The target is a WapI family immunity protein from Gammaproteobacteria, possibly a single domain of it: MLFEVGVSNSEKLKIEIIGYEREATGEYYDDNWLSVKVSLSFGGFQGVFSAAFLTRDFHSFLPQLEQLYKSLKGTIKFETLEQQLEFTLTGDGKGNIELAGEAMDEAGPANLLKFYSSFDQTYLPSSISQLTKLCGKYPERGAL

The starting binder is a 112-residue nanobody: EVQLVESGGGLVQAGGSLRLSCVASGINISGNLMAWYRQPPGNERDWVATIFLGFIPYADSVKGRFTVSRDNAKNTLYLQMNSLEPEDTATYYCWDQAANIWGQGTLVTVSS

The site spans two helical stretches of the target, His59 to Glu66 and Pro125 to Lys137, and a loop from Tyr138 to Gly142. The binder's CDR2 lies against the helices, with support from framework residues Tyr37 and Trp47, while CDR3 reaches target His59 and the loop.

Every mutation is made in the binder, starting from the parent, the best design so far. Numbering is sequential along each chain and follows no antibody scheme. All structures and outcomes here are computed predictions, not assay results.

## Round 1

Q: Is a variant with valine in place of Pro57 worth synthesizing for tighter binding?

A: Likely yes: it is predicted to bind far better, and becomes the parent. Like proline, this CDR2 valine rests on target Thr132 and Lys133. Binder Leu33 now reaches target Leu62 and Cys135, and binder Phe52 reaches target Pro63, although binder Phe55 leaves target Thr132. Removing proline's backbone constraint may let nearby side chains settle better.

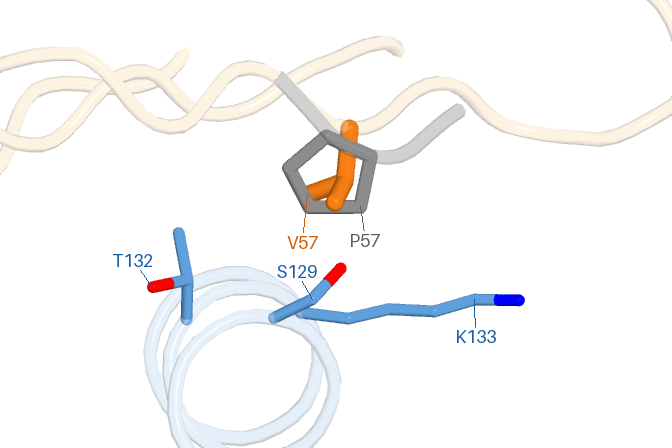
Valine in place of Pro57, with the old side chain gray, the new one orange, and target Ser129, Thr132 and Lys133 blue. Each close-up shows one of several predicted models, with close polar atoms joined by dashes; the text follows the consensus of the predictions, so the two can differ.

## Round 2

Q: Would a variant with proline in place of Leu33 and aspartate in place of Asn100 outcompete the parent?

A: No, it is predicted to lose heavily. The binder shifts, and its CDR1 position 33 trades target Leu62 and Cys135 for Glu66. In CDR3, aspartate loses asparagine's hydrogen bonds to the target backbone at Glu140 and Gly142, perhaps because its side chain cannot donate them. Either mutation could be responsible.

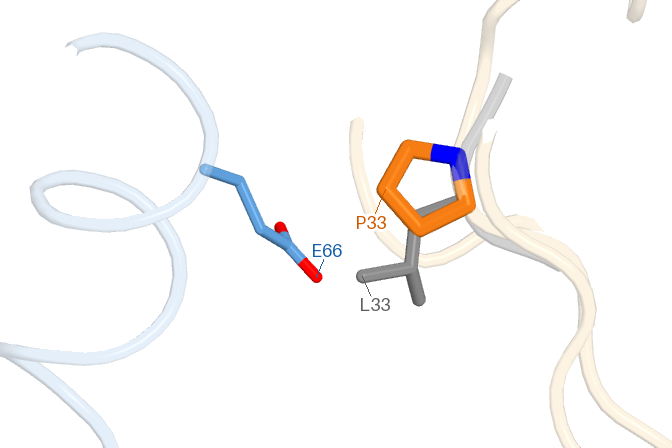
Proline in place of Leu33 near target Glu66, with the parent laid onto the new pose.

## Round 3

Q: With isoleucine in place of Leu33 and tyrosine in place of Phe55, does the binder hold on any differently?

A: Yes, its predicted hold is far weaker. Isoleucine keeps target Leu62 but misses Cys135. In CDR2, phenylalanine lies against target Tyr69, Pro125, Ile128 and Ser129, whereas tyrosine retains only Ile128. The hydroxyl may suit this largely nonpolar patch poorly, but the pair cannot establish that.

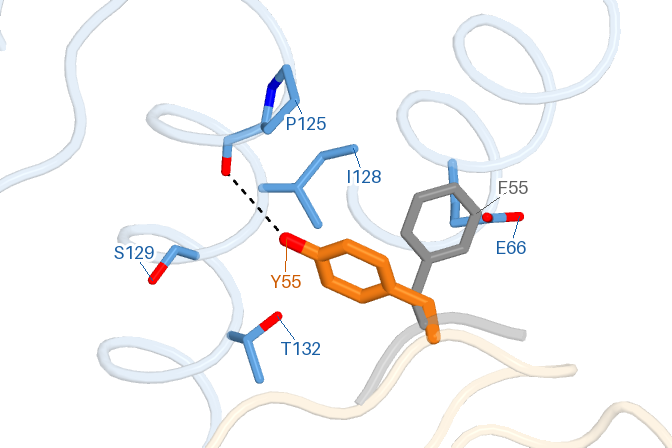
Tyrosine in place of Phe55 near target Pro125, Ile128 and Ser129, with the parent laid onto the new pose.

## Round 4

Q: What does glycine in place of Leu33 do to complex formation?

A: It is predicted to disfavour it strongly. Packing against target Leu62 and Cys135 disappears, the binder moves, and its Tyr37 loses a hydrogen bond to the backbone of target Gly136. Leucine seems to help fix the binder's orientation.

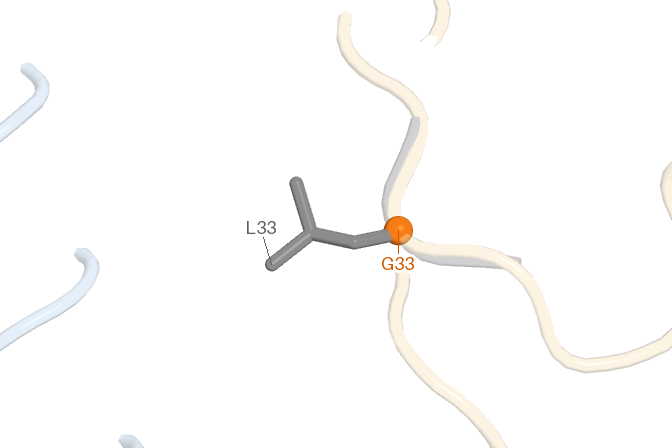
Glycine in place of Leu33, with the parent laid onto the new pose.

## Round 5

Q: For tighter binding, is it worth making a variant with asparagine in place of Phe55 and phenylalanine in place of Trp95?

A: No, predicted binding is far worse. The mutations put a polar group where the parent meets target Ile128 and shrink the CDR3 ring that covers target His59 and Pro139. No reliable bound structure emerges, so the new contacts are unknown.

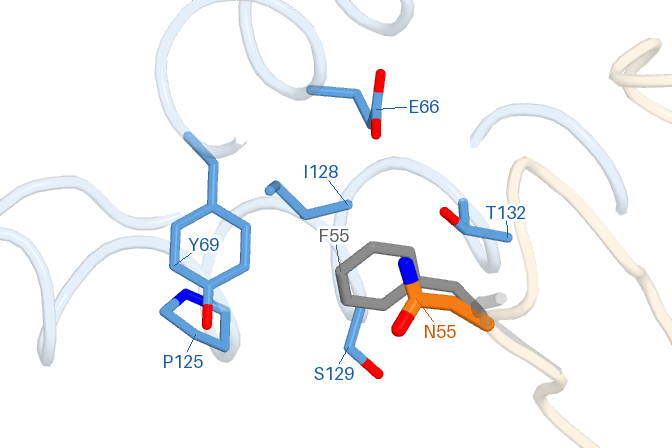
Asparagine in place of Phe55, laid onto the parent's pose near target Tyr69, Pro125 and Ile128.

## Round 6

Q: Would tryptophan in place of Val57 and glutamine in place of Asn100 let the binder outcompete its parent?

A: No, it is expected to fall far behind. Both side chains grow, which might crowd target Thr132 and Lys133 or misalign the hydrogen bonds to the target loop. The modelled placement is too uncertain to tell.

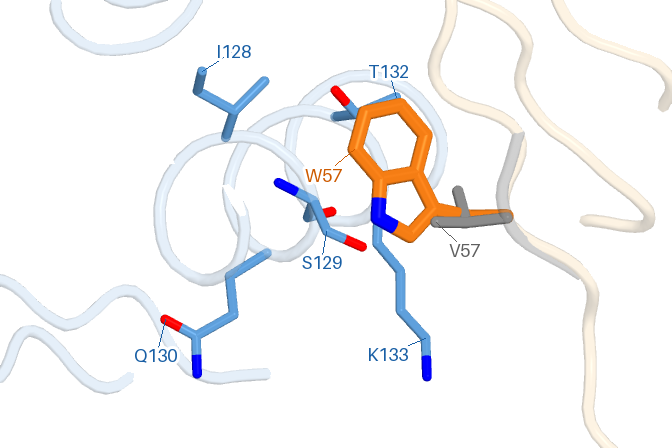
Tryptophan in place of Val57, laid onto the parent's pose near target Thr132 and Lys133.

## Round 7

Q: Does the binder's grip change with tyrosine in place of Phe52 and arginine in place of Phe55?

A: Yes, it is predicted to weaken. In CDR2, tyrosine keeps target Leu62 but loses Pro63 and Glu66. Arginine forms a salt bridge with target Glu66 and still touches Ile128, but gives up Tyr69, Pro125 and Ser129. The charge pair may not repay the lost packing.

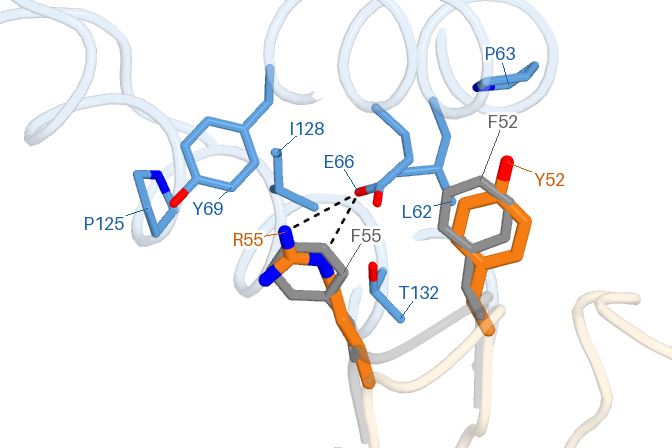
Tyrosine in place of Phe52 and arginine in place of Phe55, near target Leu62, Glu66 and Ile128.

## Round 8

Q: How do tyrosine in place of Phe52 and leucine in place of Ile56 affect complex formation?

A: They are predicted to leave it about the same, so the parent stays. Tyrosine keeps target Leu62 and Glu66 and exchanges Pro63 for Thr132. Neither residue at CDR2 position 56 steadily touches the target. Binder Leu33 trades target Leu62 and Cys135 for Thr132, while binder Tyr37 gains target Pro139, so gains and losses may cancel.

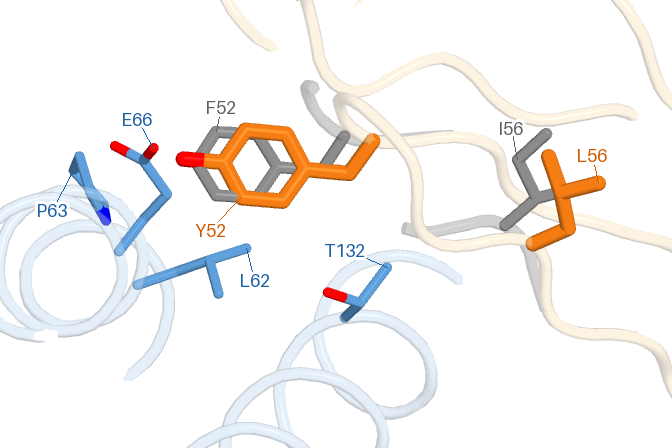
Tyrosine in place of Phe52 and leucine in place of Ile56, with target Leu62, Glu66 and Thr132.

## Round 9

Q: Is a variant with threonine in place of Leu33 and histidine in place of Phe52 worth synthesizing?

A: No, it is expected to bind much worse. Both mutations add polarity where the parent meets target Leu62, which plausibly weakens hydrophobic packing. There is no dependable pose to confirm this.

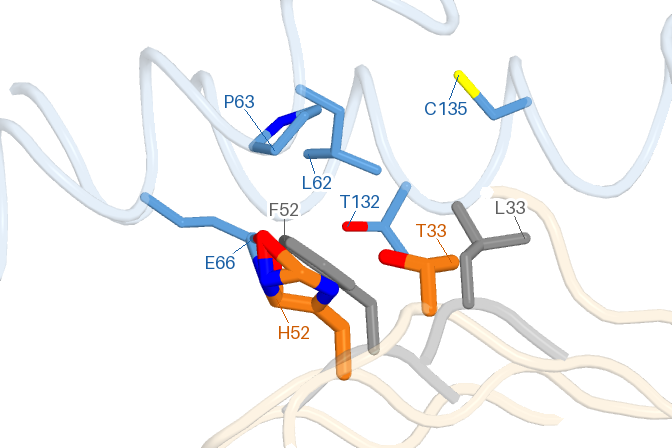
Threonine in place of Leu33 and histidine in place of Phe52, with target Leu62, Glu66 and Cys135.

## Round 10

Q: Would a binder with alanine in place of Asn100 beat the parent to the target?

A: No, it is predicted to lose by a wide margin. Alanine's methyl group cannot hydrogen-bond to the backbone of target Glu140 and Gly142. Binder Trp95 also leaves target His59, and binder Trp102 leaves target Pro139, suggesting that asparagine steadies this whole region.

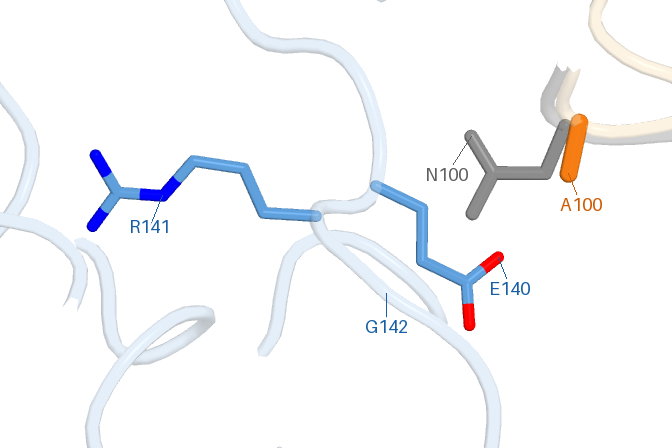
Alanine in place of Asn100, near target Glu140, Arg141 and Gly142.

## Round 11

Q: Does phenylalanine in place of Leu33 alter the binder's hold?

A: Yes, the computed hold is far weaker, and the binder cannot be placed with confidence. The ring is hydrophobic but may be too bulky for leucine's space beside target Leu62 and Cys135.

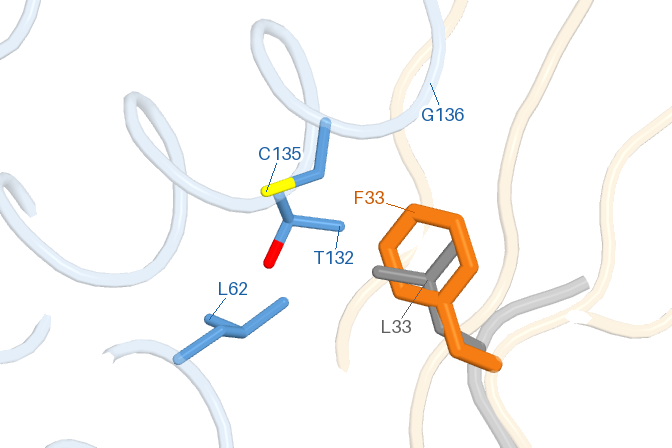
Phenylalanine in place of Leu33, with target Leu62, Thr132 and Cys135.

## Round 12

Q: What happens to complex formation with isoleucine in place of Phe55 and asparagine in place of Val57?

A: It is predicted to be strongly disfavoured. The binder gives up an aromatic ring beside target Pro125 and Ile128, and a nonpolar side chain beside Thr132 and Lys133. Either could matter, and no trustworthy structure shows the new contacts.

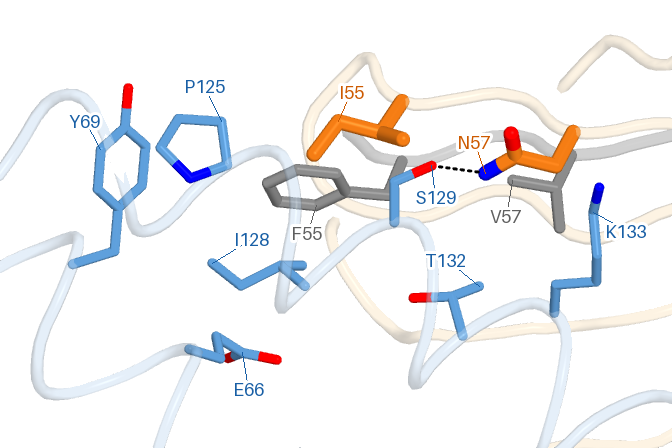
Isoleucine in place of Phe55 and asparagine in place of Val57, with target Ile128, Thr132 and Lys133.

## Round 13

Q: Is isoleucine in place of Leu33, on its own, worth making for tighter binding?

A: No, predicted binding is far worse. Contact with target Leu62 survives, but Cys135 is lost. Isoleucine matches leucine in size and branches closer to the backbone, so shape appears to matter. This mutation alone could account for round 3.

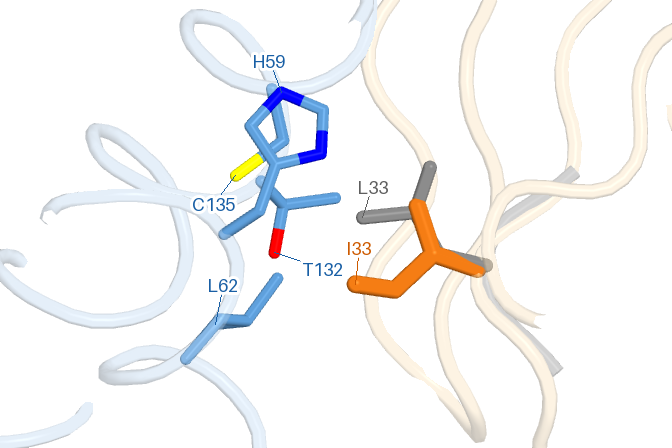
Isoleucine in place of Leu33, near target His59, Leu62 and Cys135.

## Round 14

Q: Would a variant with glutamine in place of Thr50 and valine in place of Phe55 outcompete the parent?

A: No, it is expected to lose badly. Glutamine may be too long for the CDR2 threonine's spot against target Thr132 and Gly136, and valine too short for the patch around Ile128. With no convincing bound model, both remain guesses.

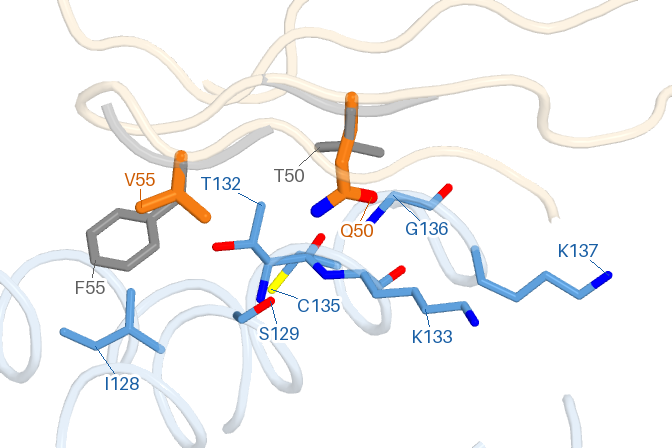
Glutamine in place of Thr50 and valine in place of Phe55, laid onto the parent's pose near target Ile128, Thr132 and Gly136.

## Round 15

Q: With alanine in place of Leu33 and tyrosine in place of Phe52, does the binder hold on differently?

A: Yes, it is predicted to hold far less well, and its position is uncertain. Alanine probably cannot fill the space by target Leu62 and Cys135. It is the likelier cause, since round 8 tolerates the tyrosine, but it is not tested alone.

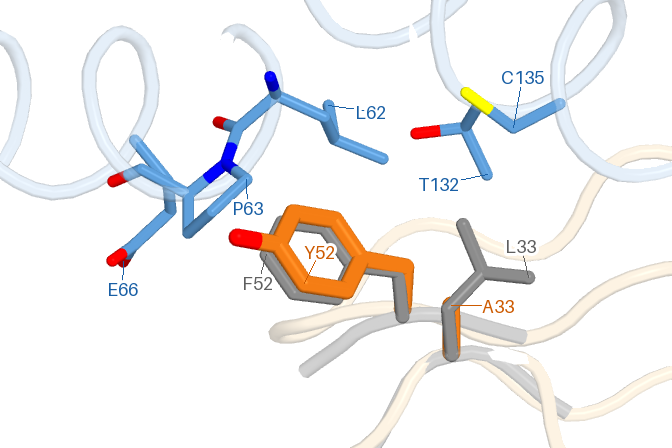
Alanine in place of Leu33 and tyrosine in place of Phe52, laid onto the parent's pose near target Leu62 and Cys135.

## Round 16

Q: How does complex formation respond to tyrosine in place of Phe52 and glutamate in place of Gly54?

A: It is predicted to be favoured, and both mutations pass into the new parent. Tyrosine keeps target Leu62 and Glu66 but drops Pro63. Like glycine, the CDR2 glutamate makes no lasting target contact. Binder Tyr37 gains a hydrogen bond to the backbone of target Lys137, while some packing on target Leu62, His59 and Pro139 is lost. These contacts do not clearly explain the gain, and neither mutation can take sole credit.

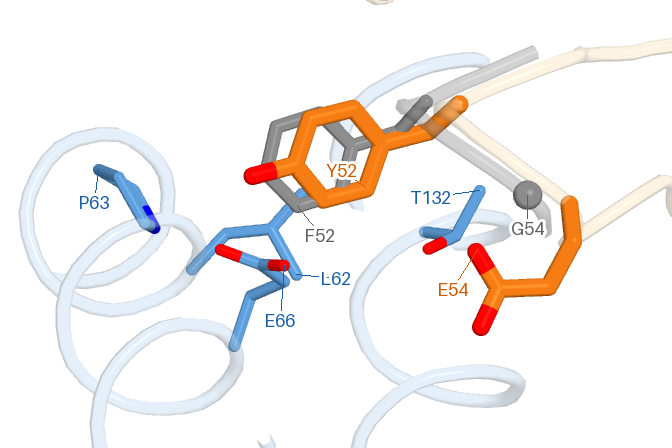
Tyrosine in place of Phe52 and glutamate in place of Gly54, with target Leu62, Pro63 and Glu66.

## Round 17

Q: Is a variant with alanine in place of Tyr52 and valine in place of Trp95 worth synthesizing?

A: No, it is predicted to bind far worse. Alanine loses target Leu62 and only grazes Glu66, valine fails to reach target Pro139, and the binder shifts. The smaller side chains probably cannot replace the broad aromatic surfaces.

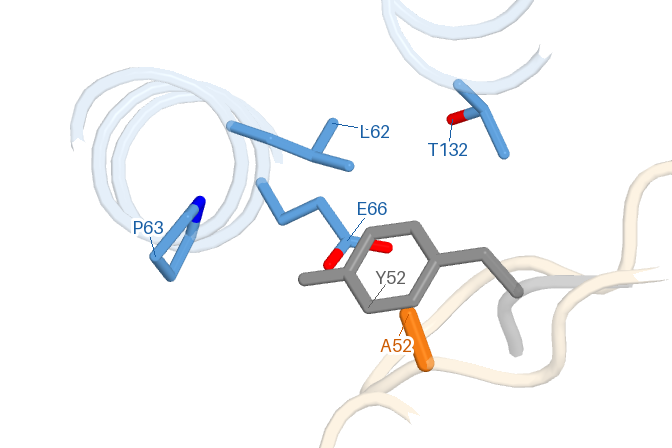
Alanine in place of Tyr52, with target Leu62, Pro63 and Glu66.

## Round 18

Q: Would glycine in place of Tyr58 and glutamate in place of Asn100 let the binder outcompete its parent?

A: No, a large loss is predicted. CDR2 position 58 only brushes target Lys133 either way. Glutamate loses the hydrogen bonds to the target loop and sits near target Glu140, where the like charges probably repel. Glycine's flexibility could also contribute.

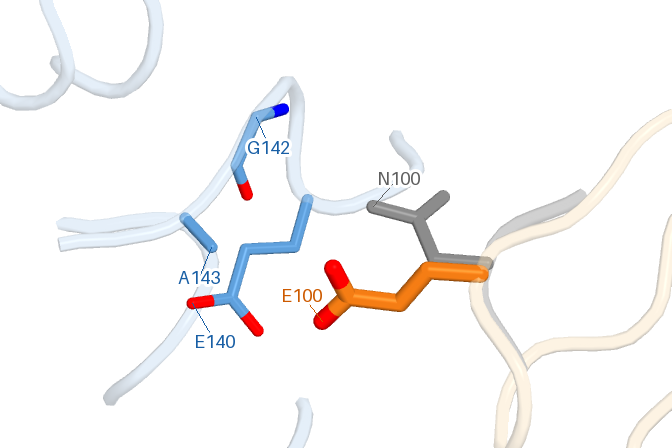
Glutamate in place of Asn100, near target Glu140, Gly142 and Ala143.

## The design and its interface

The best design comes from round 16 and carries tyrosine in place of Phe52, glutamate in place of Gly54 and valine in place of Pro57: EVQLVESGGGLVQAGGSLRLSCVASGINISGNLMAWYRQPPGNERDWVATIYLEFIVYADSVKGRFTVSRDNAKNTLYLQMNSLEPEDTATYYCWDQAANIWGQGTLVTVSS

It is predicted to bind far better than the starting nanobody, with a confidently modelled interface.

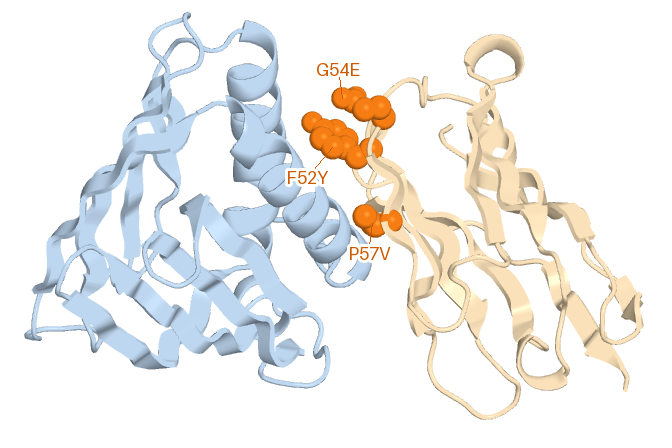
The final complex, with the target pale blue, the binder pale orange and the side chains that differ from the start as orange spheres.

Against this target, the predictions favour closely fitted packing on the helices and hydrogen bonds to the target backbone. The clearest evidence comes from single mutations, which support binder Leu33 against target Cys135, valine over proline at binder position 57 against target Thr132 and Lys133, and the neutral amide of binder Asn100 at target Glu140 and Gly142.

Paired mutations suggest, less firmly, keeping phenylalanine or tyrosine at binder position 52 against target Leu62 and Glu66. They also favour binder Phe55 on target Ile128, binder Trp95 on target Pro139, and the compact binder Thr50 by target Gly136. Binder Tyr37, Trp47, Leu53 and Gln97 complete the interface but are untested, and binder Glu54 is supported only alongside Tyr52.

The predictions argue against reshaping binder Leu33, even conservatively, against removing the amide or adding negative charge at binder position 100, and against trading the interface's aromatic rings for small or strongly polar side chains.